# Reading the interface between a minibinder and TerB

The surface this binder covers on TerB, a tellurite resistance protein from Pseudomonas, is made of several helical stretches and their adjoining loops. It offers a mix of nonpolar side chains, histidines, charged groups and exposed backbone. The 90-residue minibinder meets it with its second and third helices and its C-terminal tail.

Target sequence: MGFLSNLGKNLAEQAKRFAPAALSPEKRFARGLITISALMTMADGSAEDSEVEKSSQIIAGHRSIQQHLTPADAHEMYGVIIGELQKAYTNSTSRLLEVNKRIAEIADSVKEPHWRRELIEFAGIMATSNSRGVAGDDERALQKKLSEALV

Starting binder: MSYEELLKEAEKLLNDLIKKFKKGIKKNKRKAKRSKSEKDIKDDIHLINGYKAAIEIINKNFRIRKKSKSKEAIKAFIKLIRYYRKFFFD

Predicted structure:
């Protein structure tokens, strides 16, 4: 049974609940961390269900996220974002547009300089924590875009 | 530092971090047994699974980087381990 196949119920309702406008500044920061994790998981355009499930479990245990979101909410939010990326990633152009949209959304919703620095640091670490152990071209490009948007 | 010194440091940091994850798993299992709220039990289980997943990922990552026999790969791993410690326990 795959994590993604069990997401389907109320995806639109969960998307509303987790939209930046519905969240406090602290939860927007946590959402930023979760979004960066999802983007890196799917940096090459796709991800296996097992990779998504493990990343979701890691997110639930992350201390900076736990301070602002319950583990269950973090898990659900990650799943919503992954599902939205999968829906948008139909070709390299749509992937580029969606990546740019998500990065702009993070920059728009997280204004505090110290949180922006933490997001940049997290992006750098996530770029190298894939199954290959090193950042590929897609992860490096994503890291660069995030750094430029959040500086 | 030599490759061997970096590898020894990485192994020490990895082992220390795994001990912290295992301690956290035990703590949250005890919390879940005492919890009267299904919501709280569910949160405790999510945390346990997160620590278990973290252990799996860092062990796999170490094996891959160790096979490379690259000083840069081991340095990157040390950075990853320190970041995981910060993220989960700092």
């Amino acid at each position: 049974m795959g994590f993604l196949s069990n997401l389907g119920k109320n995806l639109a309702e969960q998307a509303k609940r987790f939209a930046p406008a519905a969240l406090s500044p602290e939860k927007r920061f946590a959402r930023g961390l979760i979004t960066i994790s999802a983007l890196m998981t799917m940096a090459d355009g796709s991800a296996e269900d097992s990779e998504v499930e493990k990343s979701s479990q890691i997110i639930a245990g992350h201390r900076s996220i736990q301070q602002h979101l319950t583990p269950a909410d973090a898990h659900e939010m990650y799943g919503v974002i992954i599902g939205e990326l999968q829906k948008a990633y139909t070709n390299s152009t749509s992937r580029l547009l969606e990546v740019n949209k998500r990065i702009a959304e993070i920059a728009d919703s997280v204004k505090e300089p110290h949180w922006r620095r933490e997001l940049i640091e997290f992006a750098g670490i996530m770029a190298t924590s894939n199954s290959r152990g090193v950042a590929g071209d897609d992860e490096r490009a994503l890291q660069k875009k995030l750094s430029e948007a959040l500086v | 530092m030599s490759y061997e010194e970096l590898l020894k440091e990485a192994e020490k940091l990895l082992n220390d971090l795994i001990k912290k994850f295992k301690k956290g798993i035990k703590k949250n299992k005890r919390k879940a047994k005492r919890s009267k709220s299904e919501k709280d039990i569910k949160d405790d289980i999510h945390l346990i699974n997160g620590y278990k997943a973290a252990i799996e990922i860092i062990n796999k990552n170490f094996r891959i980087r160790k096979k490379s026999k690259s000083k840069e790969a081991i340095k990157a791993f040390i950075k990853l381990i320190r970041y995981y410690r910060k993220f989960f326990f700092d």

Nothing is measured in a lab: the structures are predicted, and each effect is judged from the modelled interface. Every step is compared with the template, meaning the best design so far.

## Helix 3 and the tail

Step 1 makes two replacements in helix 3, L80I/F87Q. Binder Leu80 rests against target Ser129, while Phe87 lies against target His62 and Phe122 and shares a backbone hydrogen bond with target Arg63. The pair outperforms the start by a wide margin in silico and becomes the template.

Ile80 now reaches target Thr128 too, and Gln87 trades the Phe122 contact for a hydrogen bond to target Ser64. Binder Tyr83 and Asn61 gain hydrogen bonds to target His62 and the Thr128 backbone, respectively. Better polar pairing may be responsible, but neither replacement can take the credit alone.

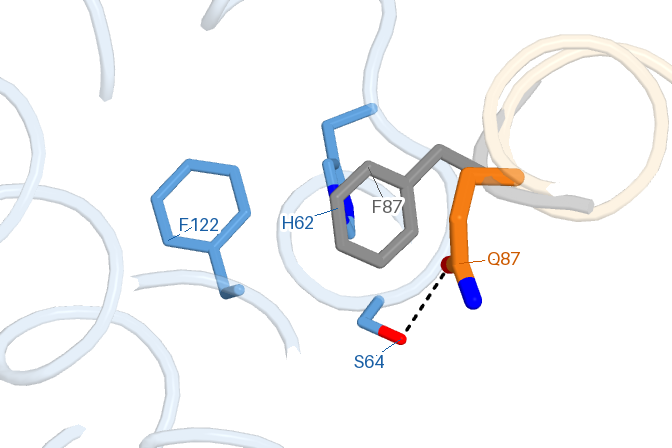
F87Q, with the old side chain in gray, the new one in orange, and target His62, Ser64 and Phe122 in blue. Throughout, dashed lines are the polar contacts of just the one model drawn; the text counts only contacts that most of the models share.

Step 2 is F88Q in the tail, where the phenylalanine covers target Ile58, Gly61 and His62. This is expected to hurt, so the template stands. Gln88 makes a hydrogen bond to the target Gly61 backbone, which probably does not repay the loss of nonpolar packing.

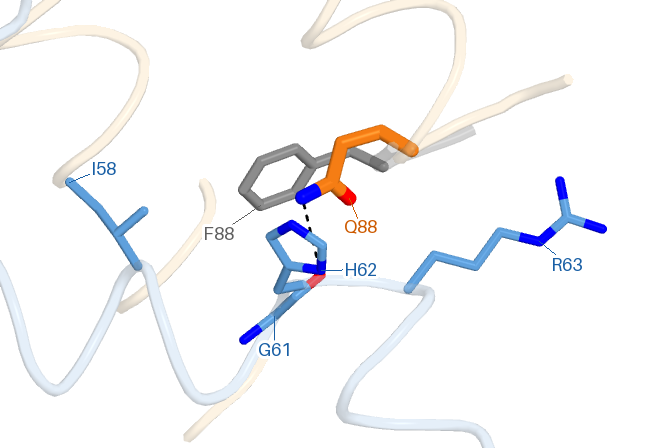
F88Q beside target Ile58, Gly61, His62 and Arg63.

In step 3, Y83L replaces a helix 3 tyrosine that hydrogen-bonds to target His62 and leans on target Glu121, Phe122 and Ile125. The variant underperforms in silico and is dropped. Leucine still touches Glu121 and Ile125 but misses His62 and Phe122, suggesting that the site needs more reach or a polar tip.

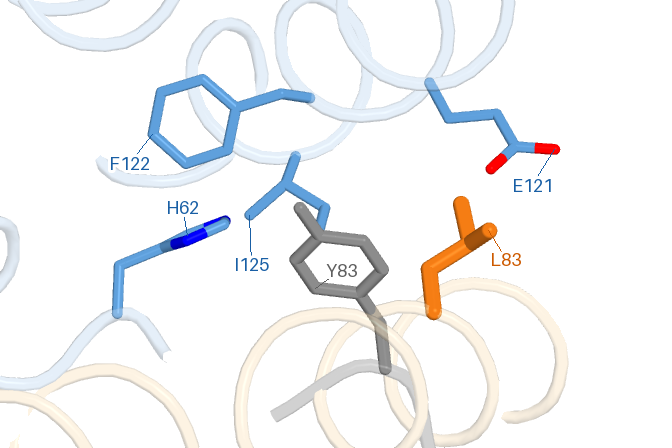
Y83L among target His62, Glu121, Phe122 and Ile125.

Step 4, F89V, changes a tail residue whose contact is a hydrogen bond from its backbone to target Arg63. It outperforms the template in silico and is carried forward. Val89 nestles against target Gly61, Arg63 and Gln66 and pairs its backbone with that of Gly61. A smaller, branched side chain may let the tail settle closer.

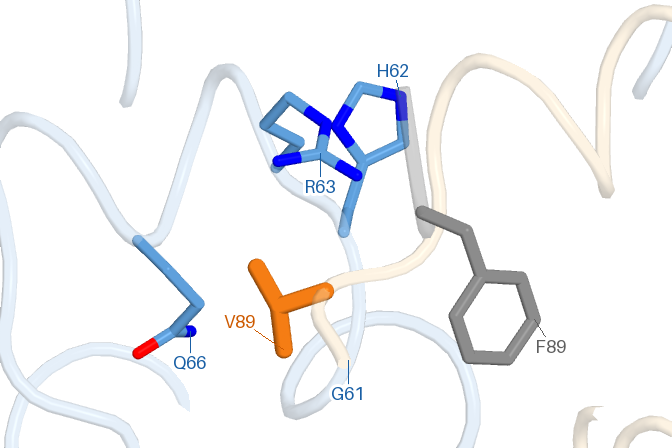
F89V near target Gly61, His62, Arg63 and Gln66, with the old binder laid onto the new pose.

Step 5 tries F88L. In this template, Phe88 contacts target Ile58 and Gly61, and its backbone bonds to target Arg63. The result is about level in silico, and phenylalanine stays. Leu88 sits against target Ile58 and His62, so an aliphatic group can apparently stand in for the ring. Binder Val89 loses its hold on target Gly61 at no evident net cost.

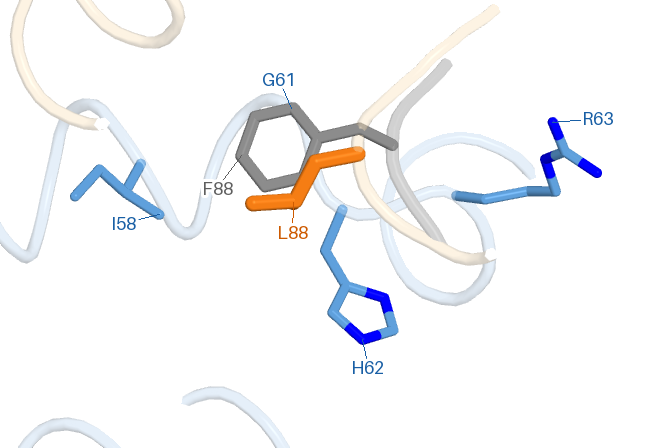
F88L with target Ile58, Gly61, His62 and Arg63.

Step 6 replaces the same phenylalanine, with the same contacts, through F88P. This is expected to hurt badly and is not kept. The model cannot place the binder reliably, so there are no new contacts to read. Proline restricts the backbone and lacks an amide hydrogen, either of which could disrupt the tail's shape.

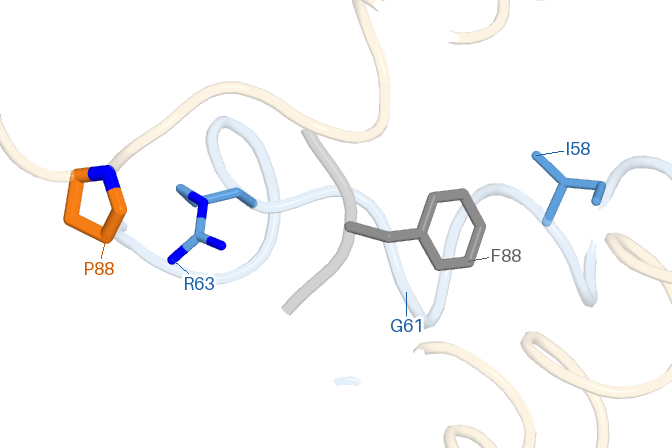
F88P laid onto the earlier design's pose, next to target Ile58, Gly61 and Arg63.

Step 7 combines I80Q/Y83H. Ile80 touches target Thr128 and Ser129, and Tyr83 spans target His62, Glu121, Phe122 and Ile125. The pair underperforms severely in silico and is discarded. Again no trustworthy pose emerges. Making both positions more polar may strip helix 3 of its packing surface, though their shares cannot be separated.

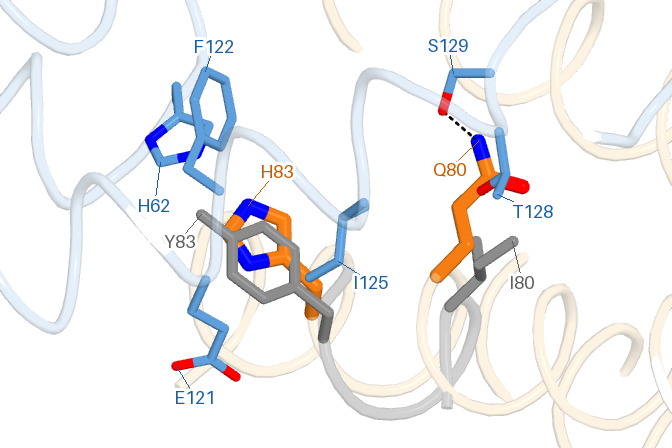
I80Q/Y83H with target His62, Glu121, Phe122, Ile125, Thr128 and Ser129.

## Along helix 2 and the end of helix 3

Step 8, D43E/R65Y, alters opposite ends of helix 2. Asp43 touches target Pro71 and hydrogen-bonds to the target Ala72 backbone, while Arg65 bonds to the backbone of target Thr128 and Gly133. The predicted effect is roughly neutral, leaving the template as it is. Glu43 and Tyr65 preserve those hydrogen bonds, which may be why the change of shape is tolerated.

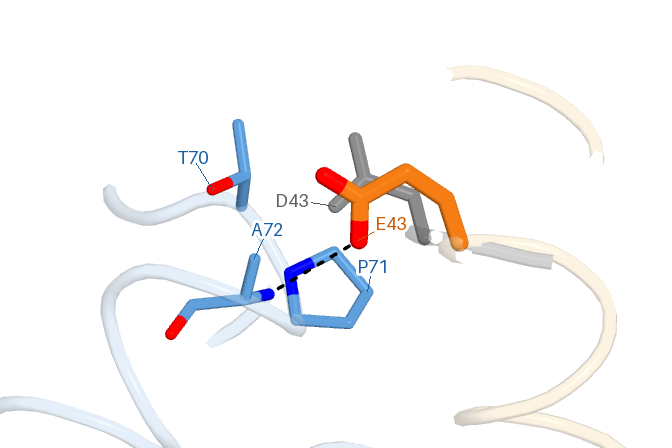
D43E beside target Thr70, Pro71 and Ala72.

Step 9 is E56S, at a helix 2 glutamate that forms a salt bridge with target Lys54. It makes little difference in silico, and Glu56 is retained. Serine only grazes the lysine, so the bridge seems dispensable, as is common for ion pairs that compete with water.

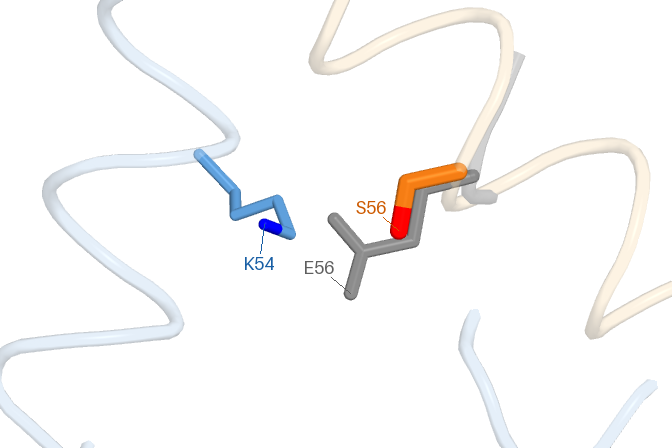
E56S opposite target Lys54.

Step 10 brings Q87L. The glutamine rests on target His62, pairs its backbone with target Arg63 and hydrogen-bonds to target Ser64. The replacement is expected to hurt and is set aside. Leu87 keeps only the His62 contact, and binder Val89 comes away from target Gly61 and Gln66. Glutamine's hydrogen bonds plausibly help seat the neighbouring tail.

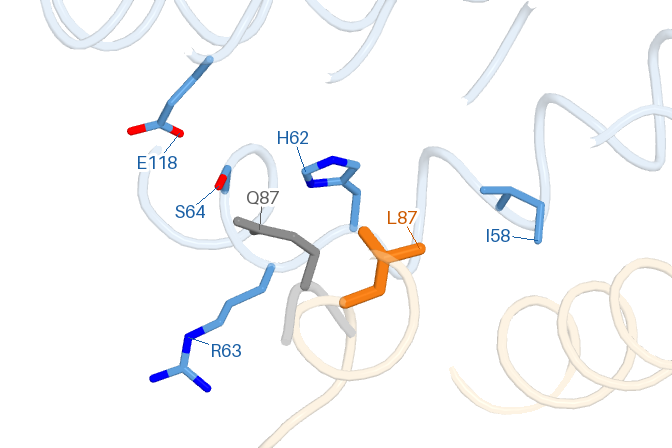
Q87L with target Ile58, His62, Arg63, Ser64 and Glu118.

In step 11, L47W changes a helix 2 leucine that just brushes target Ala60 and Gly61. The variant heavily underperforms in silico, so leucine remains. Trp47 does engage target Gly61 and Gln66, but binder Asp43 and His46 lose contacts with target Ala72, and binder Ala53 leaves target Gln57. The bulky indole may lever the helix out of position even as it adds contacts of its own.

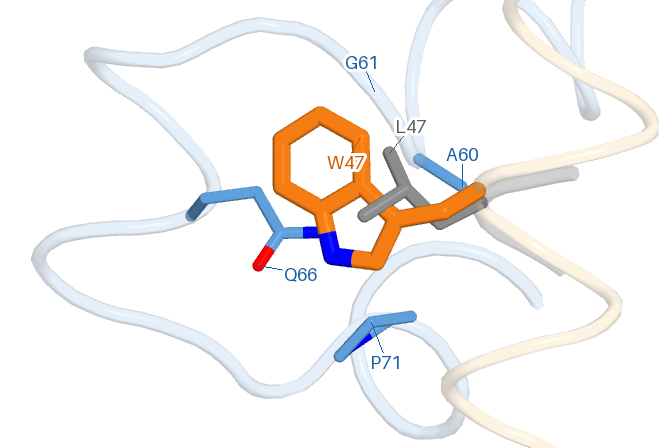
L47W near target Ala60, Gly61, Gln66 and Pro71.

Step 12 is K86Y in helix 3. The lysine forms a salt bridge with target Glu121, and its backbone bonds to target Arg63. Variant and template come out about even in silico, and Lys86 stays. Tyr86 keeps the backbone bond and gives up the bridge, so this ion pair also looks optional.

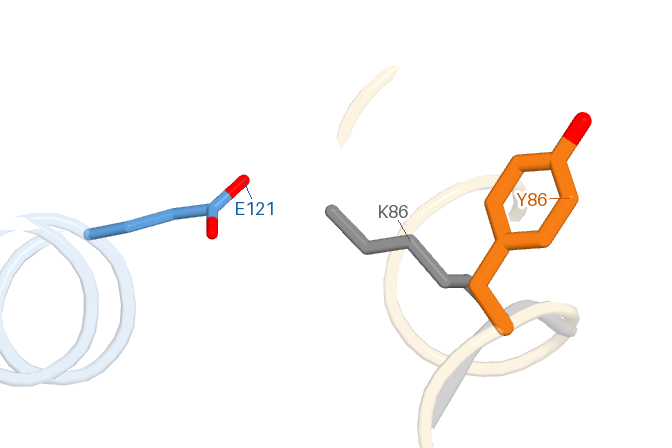
K86Y opposite target Glu121.

Step 13 pairs N61T/Y83H. Asn61, on helix 2, hydrogen-bonds to the target Thr128 backbone, and Tyr83 bonds to target His62 while covering target Glu121, Phe122 and Ile125. Together they are expected to hurt a great deal, and neither is adopted.

Thr61 loses its hydrogen bond and only skims target Gly133. His83 still bonds to His62, but of its packing partners only Ile125 remains. Both designs containing His83 fare very poorly, which casts suspicion on the smaller, more polar ring, but each also carries another replacement.

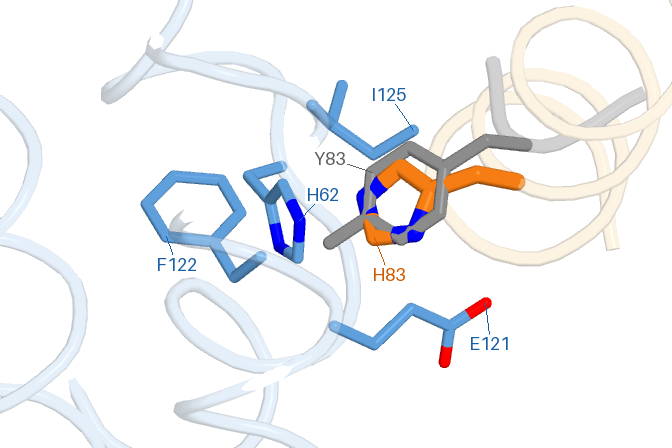
Y83H among target His62, Glu121, Phe122 and Ile125.

## The early turns of helix 2

Step 14 makes H46L, where the histidine lies against target Pro71, Ala72 and His75. It strongly outperforms the template in silico and takes its place. Leu46 touches the same residues, so a change of partners does not explain the gain. Leucine may suit the nonpolar proline and alanine better, with no polar ring to pull away from water. Elsewhere, binder Leu47 picks up target Pro71, and Val89 loses its backbone bond to target Gly61.

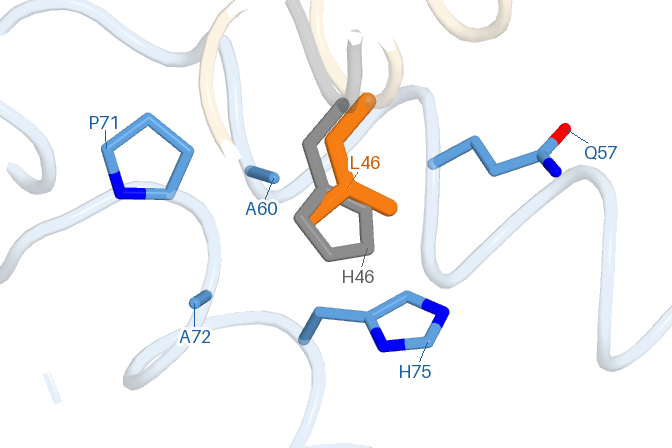
H46L with target Gln57, Ala60, Pro71, Ala72 and His75.

Step 15 is L47R/E56A. Leu47 now rests on target Pro71, and Glu56 pairs with target Lys54. The combination underperforms in silico and goes no further. Arg47 still reaches Pro71, while Ala56 has no consistent partner. Since losing the salt bridge is tolerated in step 9, a charge beside the proline is the likelier cause, although this step does not isolate it.

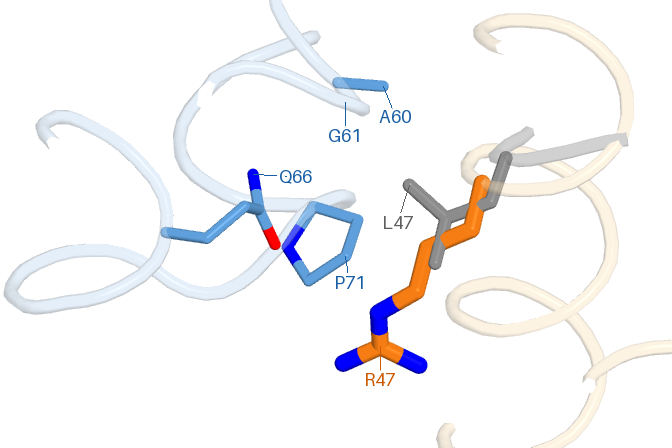
L47R near target Ala60, Gly61, Gln66 and Pro71.

Step 16, L46Y, returns to the leucine on target Pro71, Ala72 and His75. It is expected to hurt substantially, and the template keeps Leu46. Tyrosine has the same neighbours, so the contacts offer no explanation. With leucine far ahead of both histidine and tyrosine, the patch seems to prefer a compact aliphatic group to a ring bearing polar atoms.

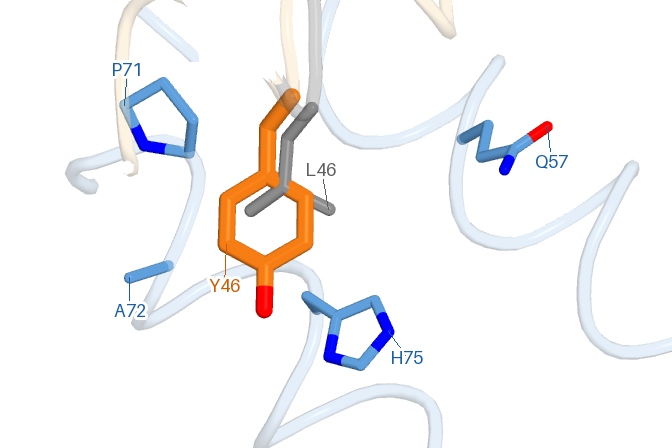
L46Y beside target Gln57, Pro71, Ala72 and His75.

## The face of helix 3

Step 17 applies Y83F to the tyrosine that bonds to target His62 and contacts target Glu121, Phe122 and Ile125. It underperforms in silico and is not carried forward. Phe83 touches His62, Phe122 and Ile125, but lacks the hydrogen bond and the Glu121 contact. Binder Gln87 gains hydrogen bonds nearby without making up the difference. Only the hydroxyl has been removed, so that group probably matters in its own right.

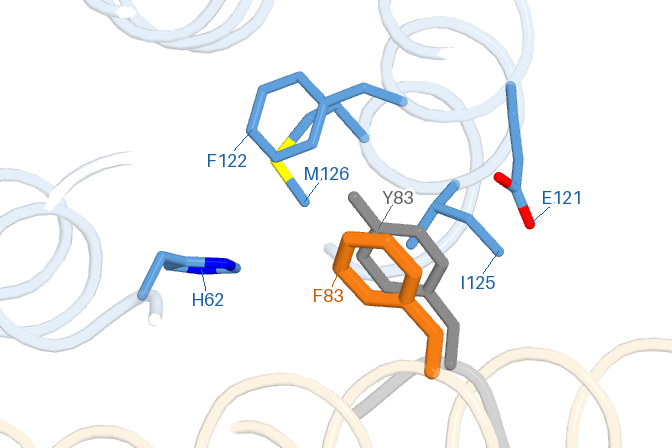
Y83F among target His62, Glu121, Phe122, Ile125 and Met126.

Step 18 is A76Q, at a helix 3 alanine with no persistent target contact. It is expected neither to help nor to hurt appreciably, so alanine stays. Gln76 reaches target Thr128, but this extra peripheral contact apparently adds little.

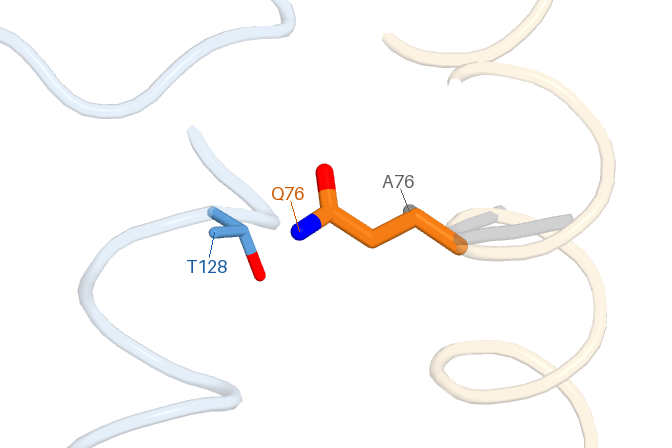
A76Q next to target Thr128.

## The whole interface

The best design overall is the template from step 14, carrying H46L/L80I/F87Q/F89V. It far outperforms the starting binder in silico, and its interface is predicted with confidence.

Final binder: MSYEELLKEAEKLLNDLIKKFKKGIKKNKRKAKRSKSEKDIKDDILLINGYKAAIEIINKNFRIRKKSKSKEAIKAFIKIIRYYRKQFVD

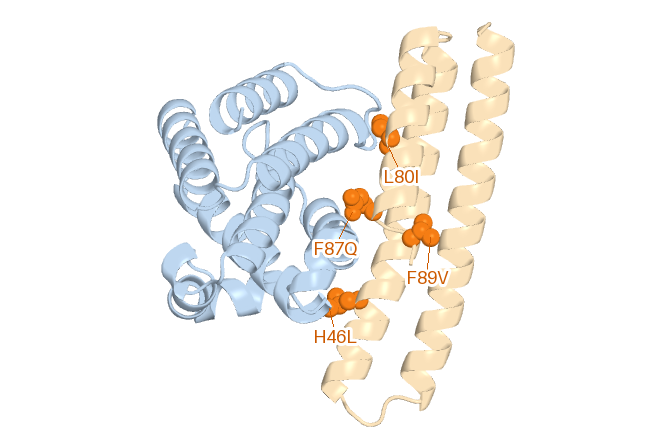
The final complex, with the target in pale blue, the binder in pale orange and the side chains that differ from the start as orange spheres.

On helix 2, the predictions favor leucine at binder position 46, against target Pro71, Ala72 and His75, with another leucine at 47. On helix 3, they favor Tyr83, which combines packing around target Phe122 and Ile125 with a hydrogen bond to target His62, and a polar glutamine at 87, beside target His62 and Arg63. Tail position 88 wants a sizeable nonpolar side chain over target Ile58, and either phenylalanine or leucine serves.

Valine is preferred to phenylalanine at 89, although it is not among the final design's steady contacts. Binder Ile80 and Asn61, both near target Thr128, are reasonable to keep, but neither is tested alone. The salt bridges from binder positions 56 and 86 each appear dispensable, and positions 43, 65 and 76 tolerate the replacements tried.

The predictions argue against histidine or tyrosine at 46, tryptophan and possibly arginine at 47, leucine at 87, and glutamine or especially proline at 88. They also disfavor giving up either the ring or the hydroxyl of Tyr83.